Mutating a minibinder against an Actinomycetes peptidase domain

The target was a peptidase S24/S26A/S26B/S26C domain-containing protein from an Actinomycetes bacterium: MTALTTIQIIGPSMEPCLRNNDVWVAKPGKVAHPGQIIVFREPGRPELLSVKRIDRATTDGWWVVADNPVGAIDSEQFGAVPFDAVVARLLFRIRPLFRRS

The starting design was an 81-residue minibinder: DDFPDDDFMPSPDVIADLLALRREAGLNVEDLRRAVEEAKRRNPGDTYAKEYPFAESSPRYRRVIRKVRRARRRWLRRRRR

Backbone model:
């Protein structure tokens, strides 16, 4: 096992799966697959880490979507996420441990 | 054998260890906080990440990651049966 990291989630665009202030363990690296939630550097804002779900691969990178699209910015606005822009993929939540649906 | 796409989750005691490691690491992540707070003000409906990496050279980190790997191996064996 190489490195692991933790990610604190800020904002509502990935509800209900990710809620504000959730903490997840993530696997750093550029390996990811459709259906996974990735942390990536959004095109045009390289100092920030964004969080979205991979919908599908394209020739230019991953097409990503928000689970809660209201007010969200995703590939409809900025296009495909280059494969090299992926920073990590989420693995499992560690805070909160349990959540009511 | 990394963490393929599945629903693995370690036990609560291992999660407690991971949270303790995170508290130790989080003391060193101030500048990223400010950038995220500014972006959140600009686009409040979107979602951002604050990364709090572990100190990988730490003996504590290595011990906890071994626990995670062991728990995952046990979980995989149970699924195969």
């Amino acid at each position: 096992m190489t490195a692991l990291t933790t990610i604190q989630i800020i904002g509502p665009s990935m509800e209900p799966c990710l809620r504000n202030n959730d903490v997840w363990v993530a696997k750093p690296g550029k390996v990811a697959h459709p259906g996974q939630i990735i942390v990536f550097r959004e095109p045009g804002r390289p100092e920030l880490l964004s969080v979205k779900r991979i919908d599908r691969a394209t020739t230019d990178g991953w097409w990503v979507v928000a689970d809660n699209p209201v007010g969200a910015i995703d590939s409809e606005q900025f296009g495909a996420v280059p494969f090299d822009a992926v920073v990590a993929r989420l693995l499992f939540r560690i805070r909160p441990l349990f959540r009511r649906s | 054998d990394d963490f393929p796409d599945d629903d693995f989750m370690p036990s609560p005691d291992v999660i407690a260890d991971l949270l303790a490691l995170r508290r130790e690491a989080g003391l060193n992540v101030e500048d990223l906080r400010r950038a995220v707070e500014e972006a959140k003000r600009r686009n409040p409906g979107d979602t951002y990440a604050k990364e709090y990496p572990f100190a990988e050279s730490s003996p504590r980190y290595r011990r906890v990651i071994r626990k995670v790997r062991r728990a995952r191996r046990r979980w995989l064996r149970r699924r195969r049966r």

The site centred on a target strand running from Thr5 to Ile10, which paired with binder residues 48 to 52. The binder's N-terminal loop and first helix covered a hydrophobic patch at target Leu91, Phe92 and Ile94, while its Asp46 and Thr47 met the loop around target Ser13. All structures and effects described here came from computation, not experiment. Each step mutated the incumbent, the best design up to that point, and was judged against it.

The first variant, p.Tyr48Phe/p.Pro53Gln/p.Glu56Phe/p.Arg69Lys, was predicted to bind far worse than the starting design. Binder Tyr48 had paired with target Ile10 and rested on Leu48, while the other mutated residues made peripheral contacts. The variant could not be placed reliably, and the old contacts offered little explanation for so large a loss.

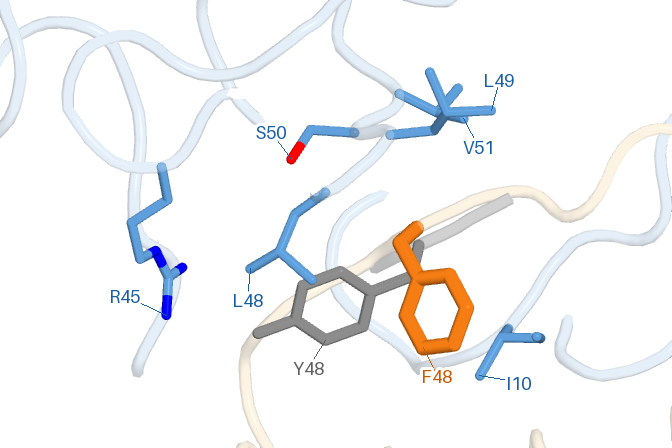
The p.Tyr48Phe mutation near target Ile10 and Leu48, with the old side chain gray, the new one orange and target residues blue. These views use one predicted model apiece and draw its polar contacts as dashes; only those that persist from model to model count as bonds in the text.

With p.Leu18Val/p.Arg22Asp/p.Phe54Met, predicted affinity fell sharply, and no dependable pose emerged. Binder Leu18 had lain against target Phe92 and Ile94, Arg22 had hydrogen-bonded to target Thr6 and Gln8, and Phe54 had covered target residues 4 to 6. Valine and aspartate may simply have been too short to reach the same partners.

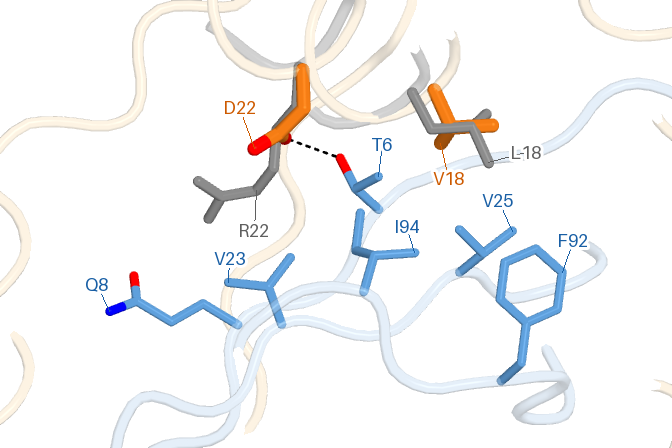
The p.Arg22Asp and p.Leu18Val mutations beside target Thr6, Gln8, Phe92 and Ile94.

The binder with p.Asp2Phe/p.Tyr48Trp/p.Tyr61Phe underperformed the incumbent in the prediction. Its Phe2 found target Pro34 and Gly35, and its Trp48 kept the tyrosine's contacts. Binder Phe61, however, lacked the hydroxyl that had bonded to the backbone of target Leu4, and Glu56 left target Ala3. Loosening at this edge perhaps outweighed the new packing.

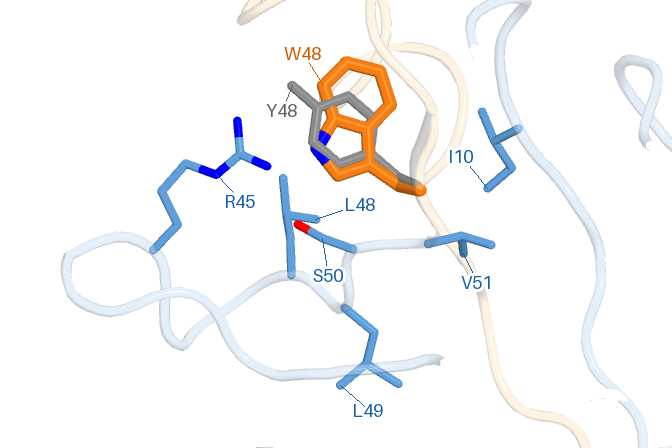
The p.Tyr48Trp mutation beside target Ile10 and Leu48.

The p.Phe8Met/p.Pro44Ala/p.Lys50Asn variant was expected to bind far worse, and its placement was uncertain. Binder Phe8 had rested on target Phe92, and Lys50 on target Ile10, whereas Pro44 only grazed the target. Losing an aromatic ring and lysine's long aliphatic stem could have weakened both patches together.

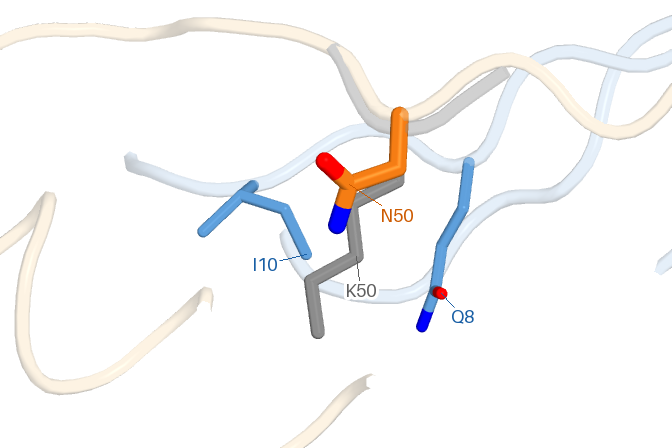
The p.Lys50Asn mutation beside target Gln8 and Ile10.

Next came p.Lys40Met/p.Asp46Pro/p.Pro53Ala, and computed affinity dropped steeply, again without a trustworthy pose. Binder Lys40 had touched target Ile10, and Asp46 had formed a salt bridge with target Lys52 and a hydrogen bond with Ser13. Proline has no carboxylate and constrains the backbone, which made it a plausible, though unproven, cause.

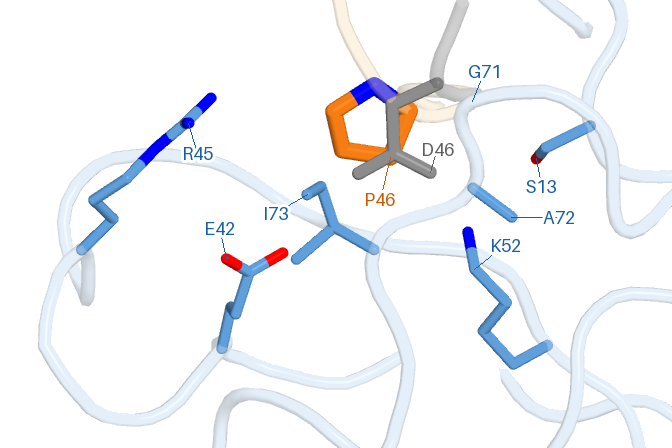
The p.Asp46Pro mutation near target Ser13, Lys52 and Ile73.

The binder carrying p.Asp5Met/p.Phe8Trp/p.Ala49Phe/p.Tyr52Asp was predicted to fall far short of the incumbent and could not be docked convincingly. Its Ala49 had paired with target Leu49, and its Tyr52 had bonded to target Thr6 and Gln8. A bulky ring in place of alanine may have crowded the interface, and aspartate is a poor strand former.

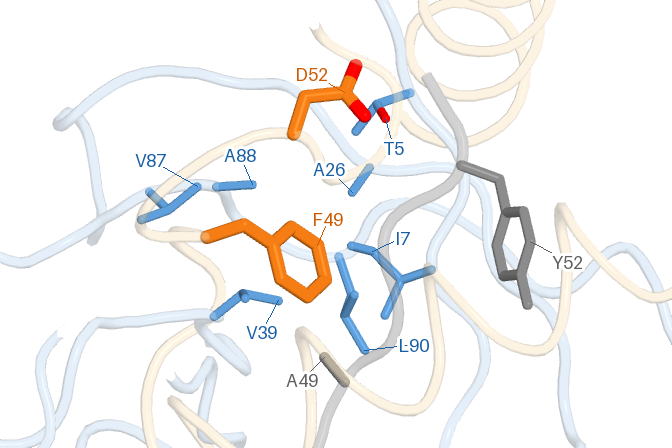
The p.Ala49Phe and p.Tyr52Asp mutations near target Thr5, Ile7 and Val39, with the variant laid onto the earlier design's pose.

The p.Phe8Tyr/p.Ile15Val/p.Leu18Glu/p.Tyr48Ile variant also bound far worse in the calculation, with no reliable pose. Binder Phe8, Ile15 and Leu18 had together covered target Phe92, Ile94 and Leu97. Putting a carboxylate against that greasy surface was probably costly, although the simultaneous loss of the binder's Tyr48 ring may have contributed.

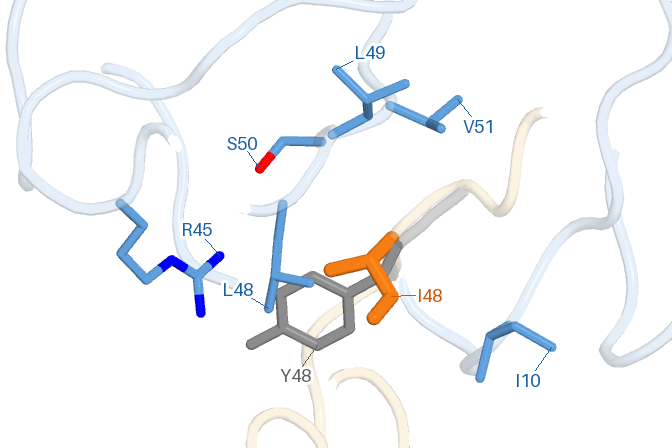
The p.Tyr48Ile mutation near target Ile10 and Leu48.

When the binder received p.Arg22Tyr/p.Glu51Ile/p.Pro53Glu/p.Phe54Tyr, its predicted affinity fell. Its Ile51 gained packing on target Leu49 but gave up a hydrogen bond to Thr5. Binder Tyr22 lost the arginine's bonds to target Thr6 and Gln8, and Tyr54 bonded to target Thr6 while releasing Leu4 and Thr5. These losses could have masked any benefit from the isoleucine.

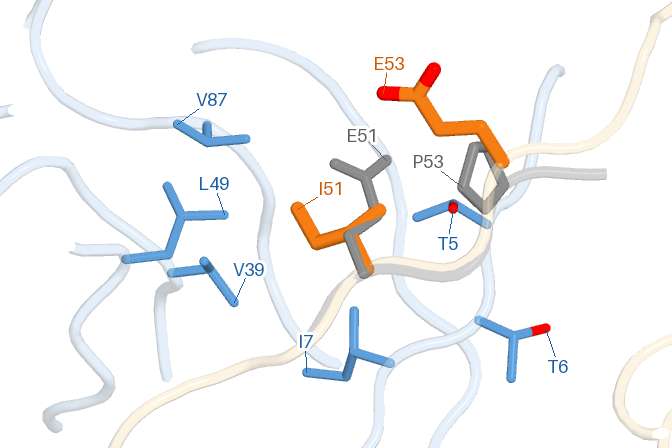
The p.Glu51Ile and p.Pro53Glu mutations near target Thr5, Ile7 and Leu49.

The binder with p.Phe3Trp/p.Asp5Asn/p.Phe8Trp/p.Lys50Leu was predicted to outbind the incumbent. Its Trp3 left target Met1, kept Leu91 and reached Lys27 and Phe92, while its backbone hydrogen bond moved from target Arg89 to Gln36. Binder Asn5 settled against target Gln36, Trp8 stayed on target Phe92, and Leu50 covered target Gln8 as well as Ile10.

Broader nonpolar coverage was a likely reason, though no single mutation could be credited. Trp8 had also been in the poorly scoring sixth variant, so that loss probably came from its companions. All four mutations were carried forward.

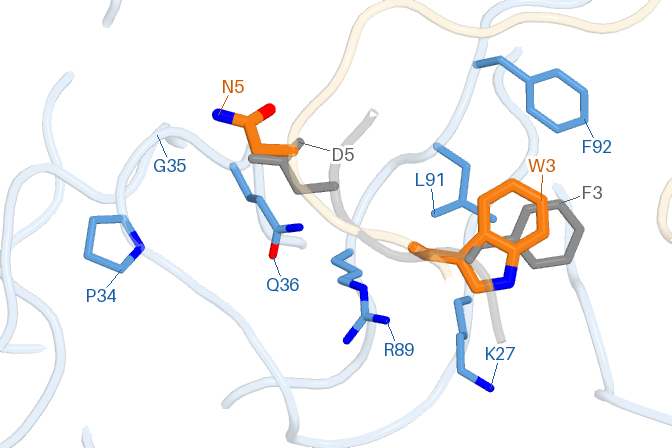
The p.Phe3Trp and p.Asp5Asn mutations beside target Lys27, Gln36, Leu91 and Phe92.

The p.Ala39Phe/p.Ala49Pro/p.Leu50Ile/p.Phe54Ser variant was predicted to bind far worse than the new incumbent. Binder Pro49 touched more of the target but lost the backbone pairing with Leu49, as one would expect of a residue without an amide hydrogen. Binder Ser54 made no lasting contact, and Ile50 no longer covered target Gln8. Binder Phe39 moved from target Leu48 to Ile10, apparently displacing the binder's own Val36 and Lys40.

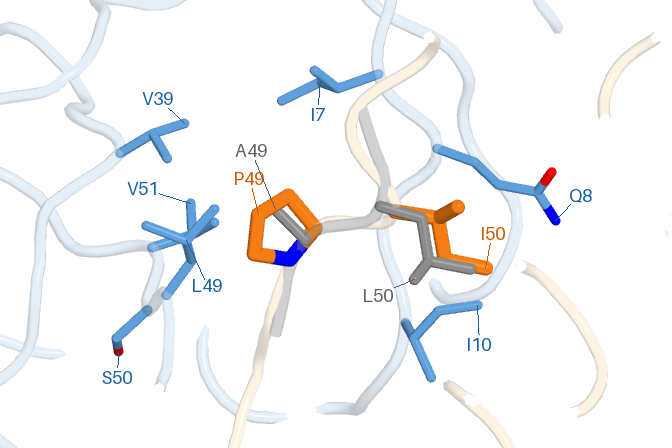
The p.Ala49Pro and p.Leu50Ile mutations beside target Gln8, Ile10, Val39 and Leu49.

Through p.Met9Thr/p.Leu32Gln/p.Glu51Met, the binder's computed affinity rose. Its Met51 gave up the hydrogen bond to target Thr5, but kept packing on Thr5 and Ile7 and extended to Leu49 and Val87. That largely hydrophobic pocket seemed to suit a long, flexible, uncharged side chain, and the earlier isoleucine had not reached Val87.

Binder Thr9 and Gln32 only brushed the target, although binder Ala35 now lay against target Leu48, so the methionine may not have acted alone. This variant became the incumbent with all three mutations.

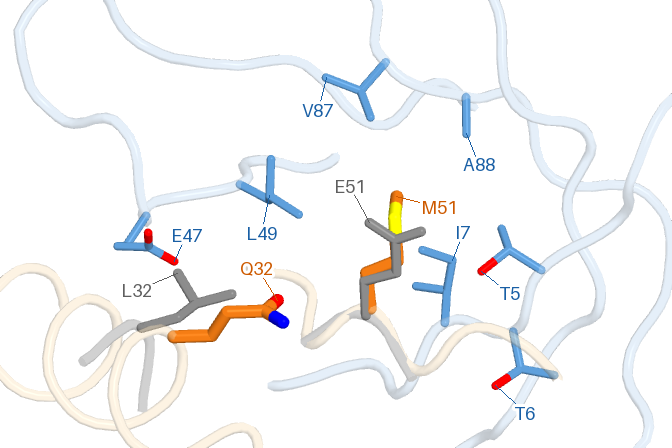
The p.Glu51Met and p.Leu32Gln mutations near target Ile7, Glu47, Leu49 and Val87.

The binder with p.Arg22Thr/p.Gln32Tyr/p.Tyr48Ile trailed the incumbent badly in the prediction. Its Thr22 lost the hydrogen bond to target Thr6 and the contact with Val23. Binder Ile48 kept its backbone pairing but exchanged packing on target Leu48 and Ser50 for Ile10. A new bond from binder Tyr32 to target Asn21 apparently did not compensate.

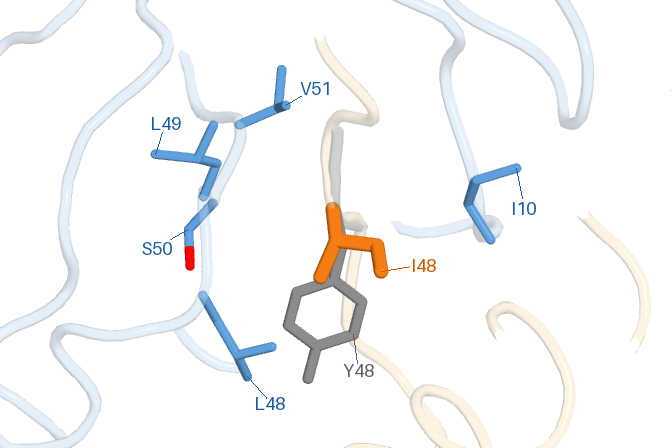
The p.Tyr48Ile mutation beside target Ile10, Leu48 and Ser50.

The p.Leu19Asn/p.Ala49Arg/p.Leu50Lys/p.Glu56Gln variant was expected to bind far worse. Binder Arg49 lost its backbone pairing with target Leu49 and put a charge among Ile7, Val39 and Val51, probably an expensive place to bury one. Binder Lys50 lost the leucine's packing on target Gln8 and Ile10, although Asn19 added a bond to the backbone of target Ile94.

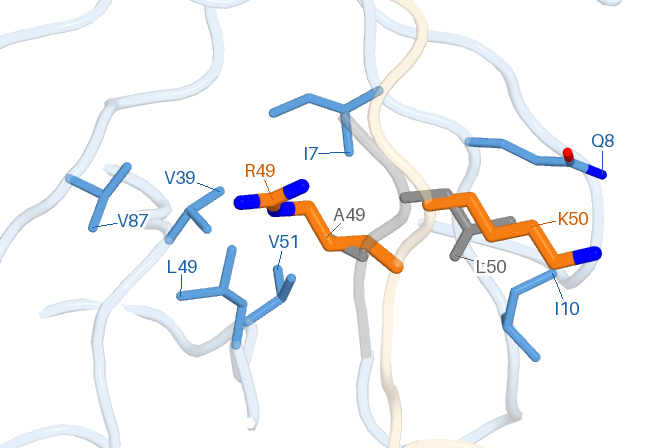
The p.Ala49Arg and p.Leu50Lys mutations beside target Ile7, Gln8, Ile10 and Val39.

After p.Pro10Asp/p.Leu18Lys/p.Arg69Lys, modelled affinity fell heavily and the binder shifted on the target. Its Asp10 and Lys18 both left target Phe92, and Lys18 also left Ile94, ending near the like charge of Arg95. The binder's Asp1 lost its bonds to target His33 and Arg89. As with the earlier glutamate at position 18, charge seemed unwelcome over this patch.

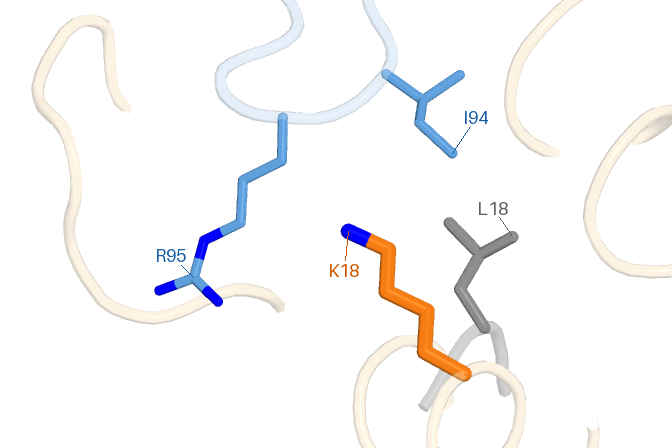
The p.Leu18Lys mutation near target Ile94 and Arg95, with the old binder laid onto the new pose.

The binder with p.Asp1Glu/p.Ala39Ser/p.Thr47Gln was predicted to underperform the incumbent. Its Glu1 preserved the charge but not the bonds to target His33 and Arg89, and its Ser39 drew back from target Leu48. Binder Gln47 still bonded to target Ser13 but lost the hydrogen bonds to Gly11 and Val51 and the packing on Met14. The compact threonine seemed the better fit to that loop.

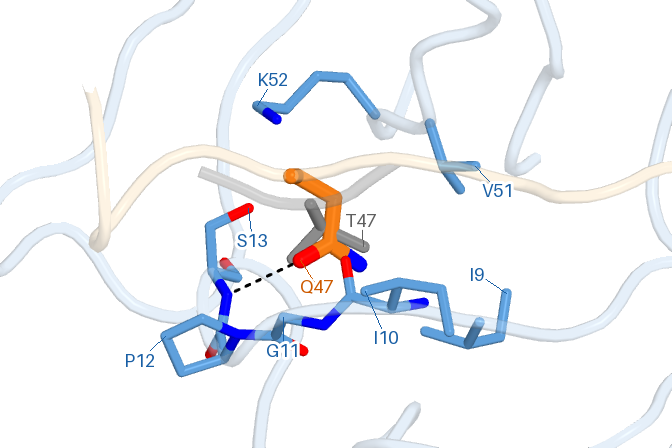
The p.Thr47Gln mutation beside target Gly11, Ser13 and Val51.

The p.Arg42Thr/p.Pro44Ala/p.Tyr52Leu variant was predicted to bind about as well as the incumbent, which was retained. Binder Leu52 lost the contacts with target Gln8 but preserved the backbone bonds to Thr6. Binder Thr42 removed a positive charge near target Arg45, and Ala44 remained marginal. Either the tyrosine ring mattered little, or relief of that repulsion offset its loss.

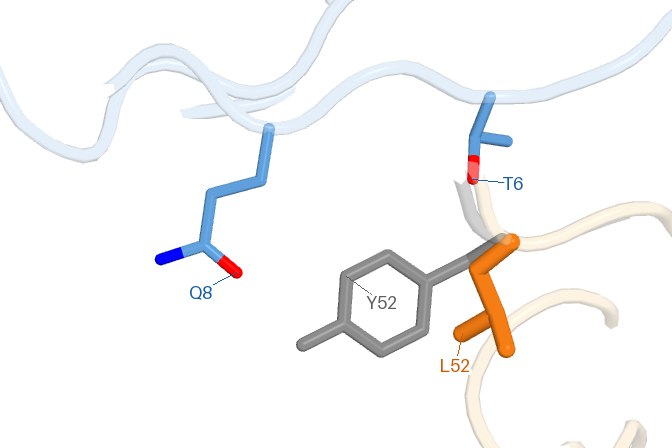
The p.Tyr52Leu mutation beside target Thr6 and Gln8.

With p.Asp1Thr/p.Leu19Thr/p.Asn43Phe/p.Tyr48Arg, predicted affinity dropped a long way. Binder Arg48 gained a salt bridge to target Glu42 but stopped packing on Leu48 and Ser50. Binder Thr1 lost the bonds to target His33 and Arg89, Thr19 hardly reached target Ile94, and Phe43 merely kept the contact with target Ile73. The new ion pair was apparently poor compensation.

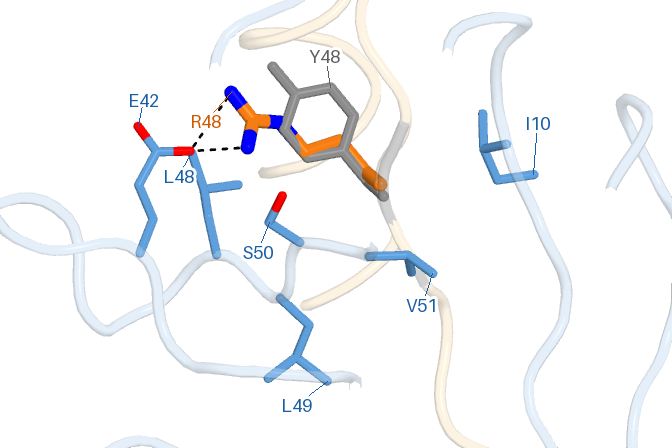
The p.Tyr48Arg mutation near target Glu42, Leu48 and Ser50.

The binder with p.Trp3Leu/p.Arg22Leu/p.Leu50Ile/p.Met51Glu was computed to bind less well than the incumbent. Its Leu3 lost target Phe92 and Gln36, Leu22 could not hydrogen-bond to target Thr6, and Ile50 lost the packing on target Gln8 and Ile10. Binder Glu51 recovered the bond to target Thr5 but withdrew from Leu49 and Val87, again suggesting that nonpolar coverage was worth more here.

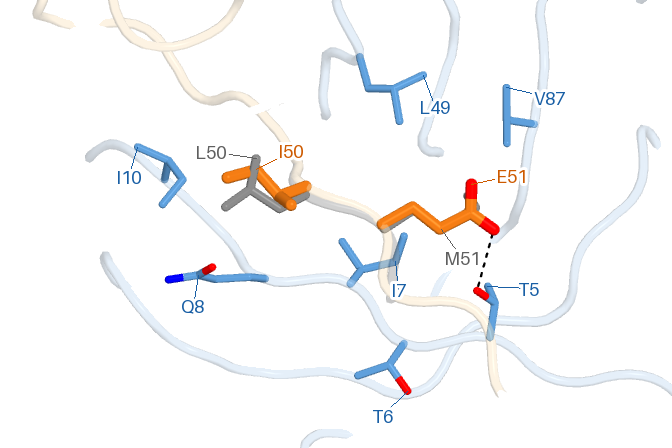
The p.Met51Glu and p.Leu50Ile mutations beside target Thr5, Gln8, Ile10, Leu49 and Val87.

The best design was therefore the one from the eleventh step, p.Phe3Trp/p.Asp5Asn/p.Phe8Trp/p.Met9Thr/p.Leu32Gln/p.Lys50Leu/p.Glu51Met relative to the start. It was predicted to bind far better than the starting design, with a confidently modelled interface.

Its sequence was: DDWPNDDWTPSPDVIADLLALRREAGLNVEDQRRAVEEAKRRNPGDTYALMYPFAESSPRYRRVIRKVRRARRRWLRRRRR

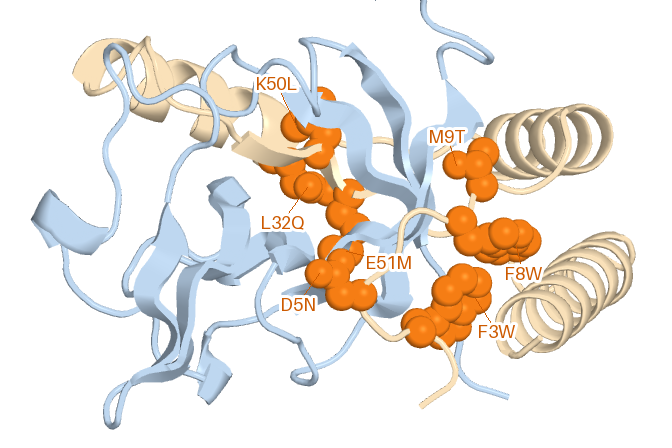
The final complex, with the target pale blue, the binder pale orange and the side chains that differ from the start as orange spheres.

Because mutations always came in groups, the preferences at individual positions remained inferences. The predictions favored an intact binder strand from 48 to 52, paired with target Thr6, Gln8, Ile10 and Leu49. Along it they favored tyrosine at 48, a small alanine at 49, leucine at 50 over target Gln8 and Ile10, and methionine at 51 reaching toward target Val87. Position 52 accepted leucine as well as tyrosine, and phenylalanine at 54 covered the start of the target strand.

Over target Leu91, Phe92, Ile94 and Leu97, the predictions favored binder tryptophans at 3 and 8, backed by the nonpolar Pro10, Ile15, Leu18 and Leu19. The preferred polar anchors were binder Asp1 at target His33 and Arg89, Arg22 at target Thr6, Asp46 at target Lys52, and Thr47 at the target's Ser13 loop. They disfavored proline or bulk at binder position 49, charge against the hydrophobic patch, and trading established packing for an isolated hydrogen bond or salt bridge.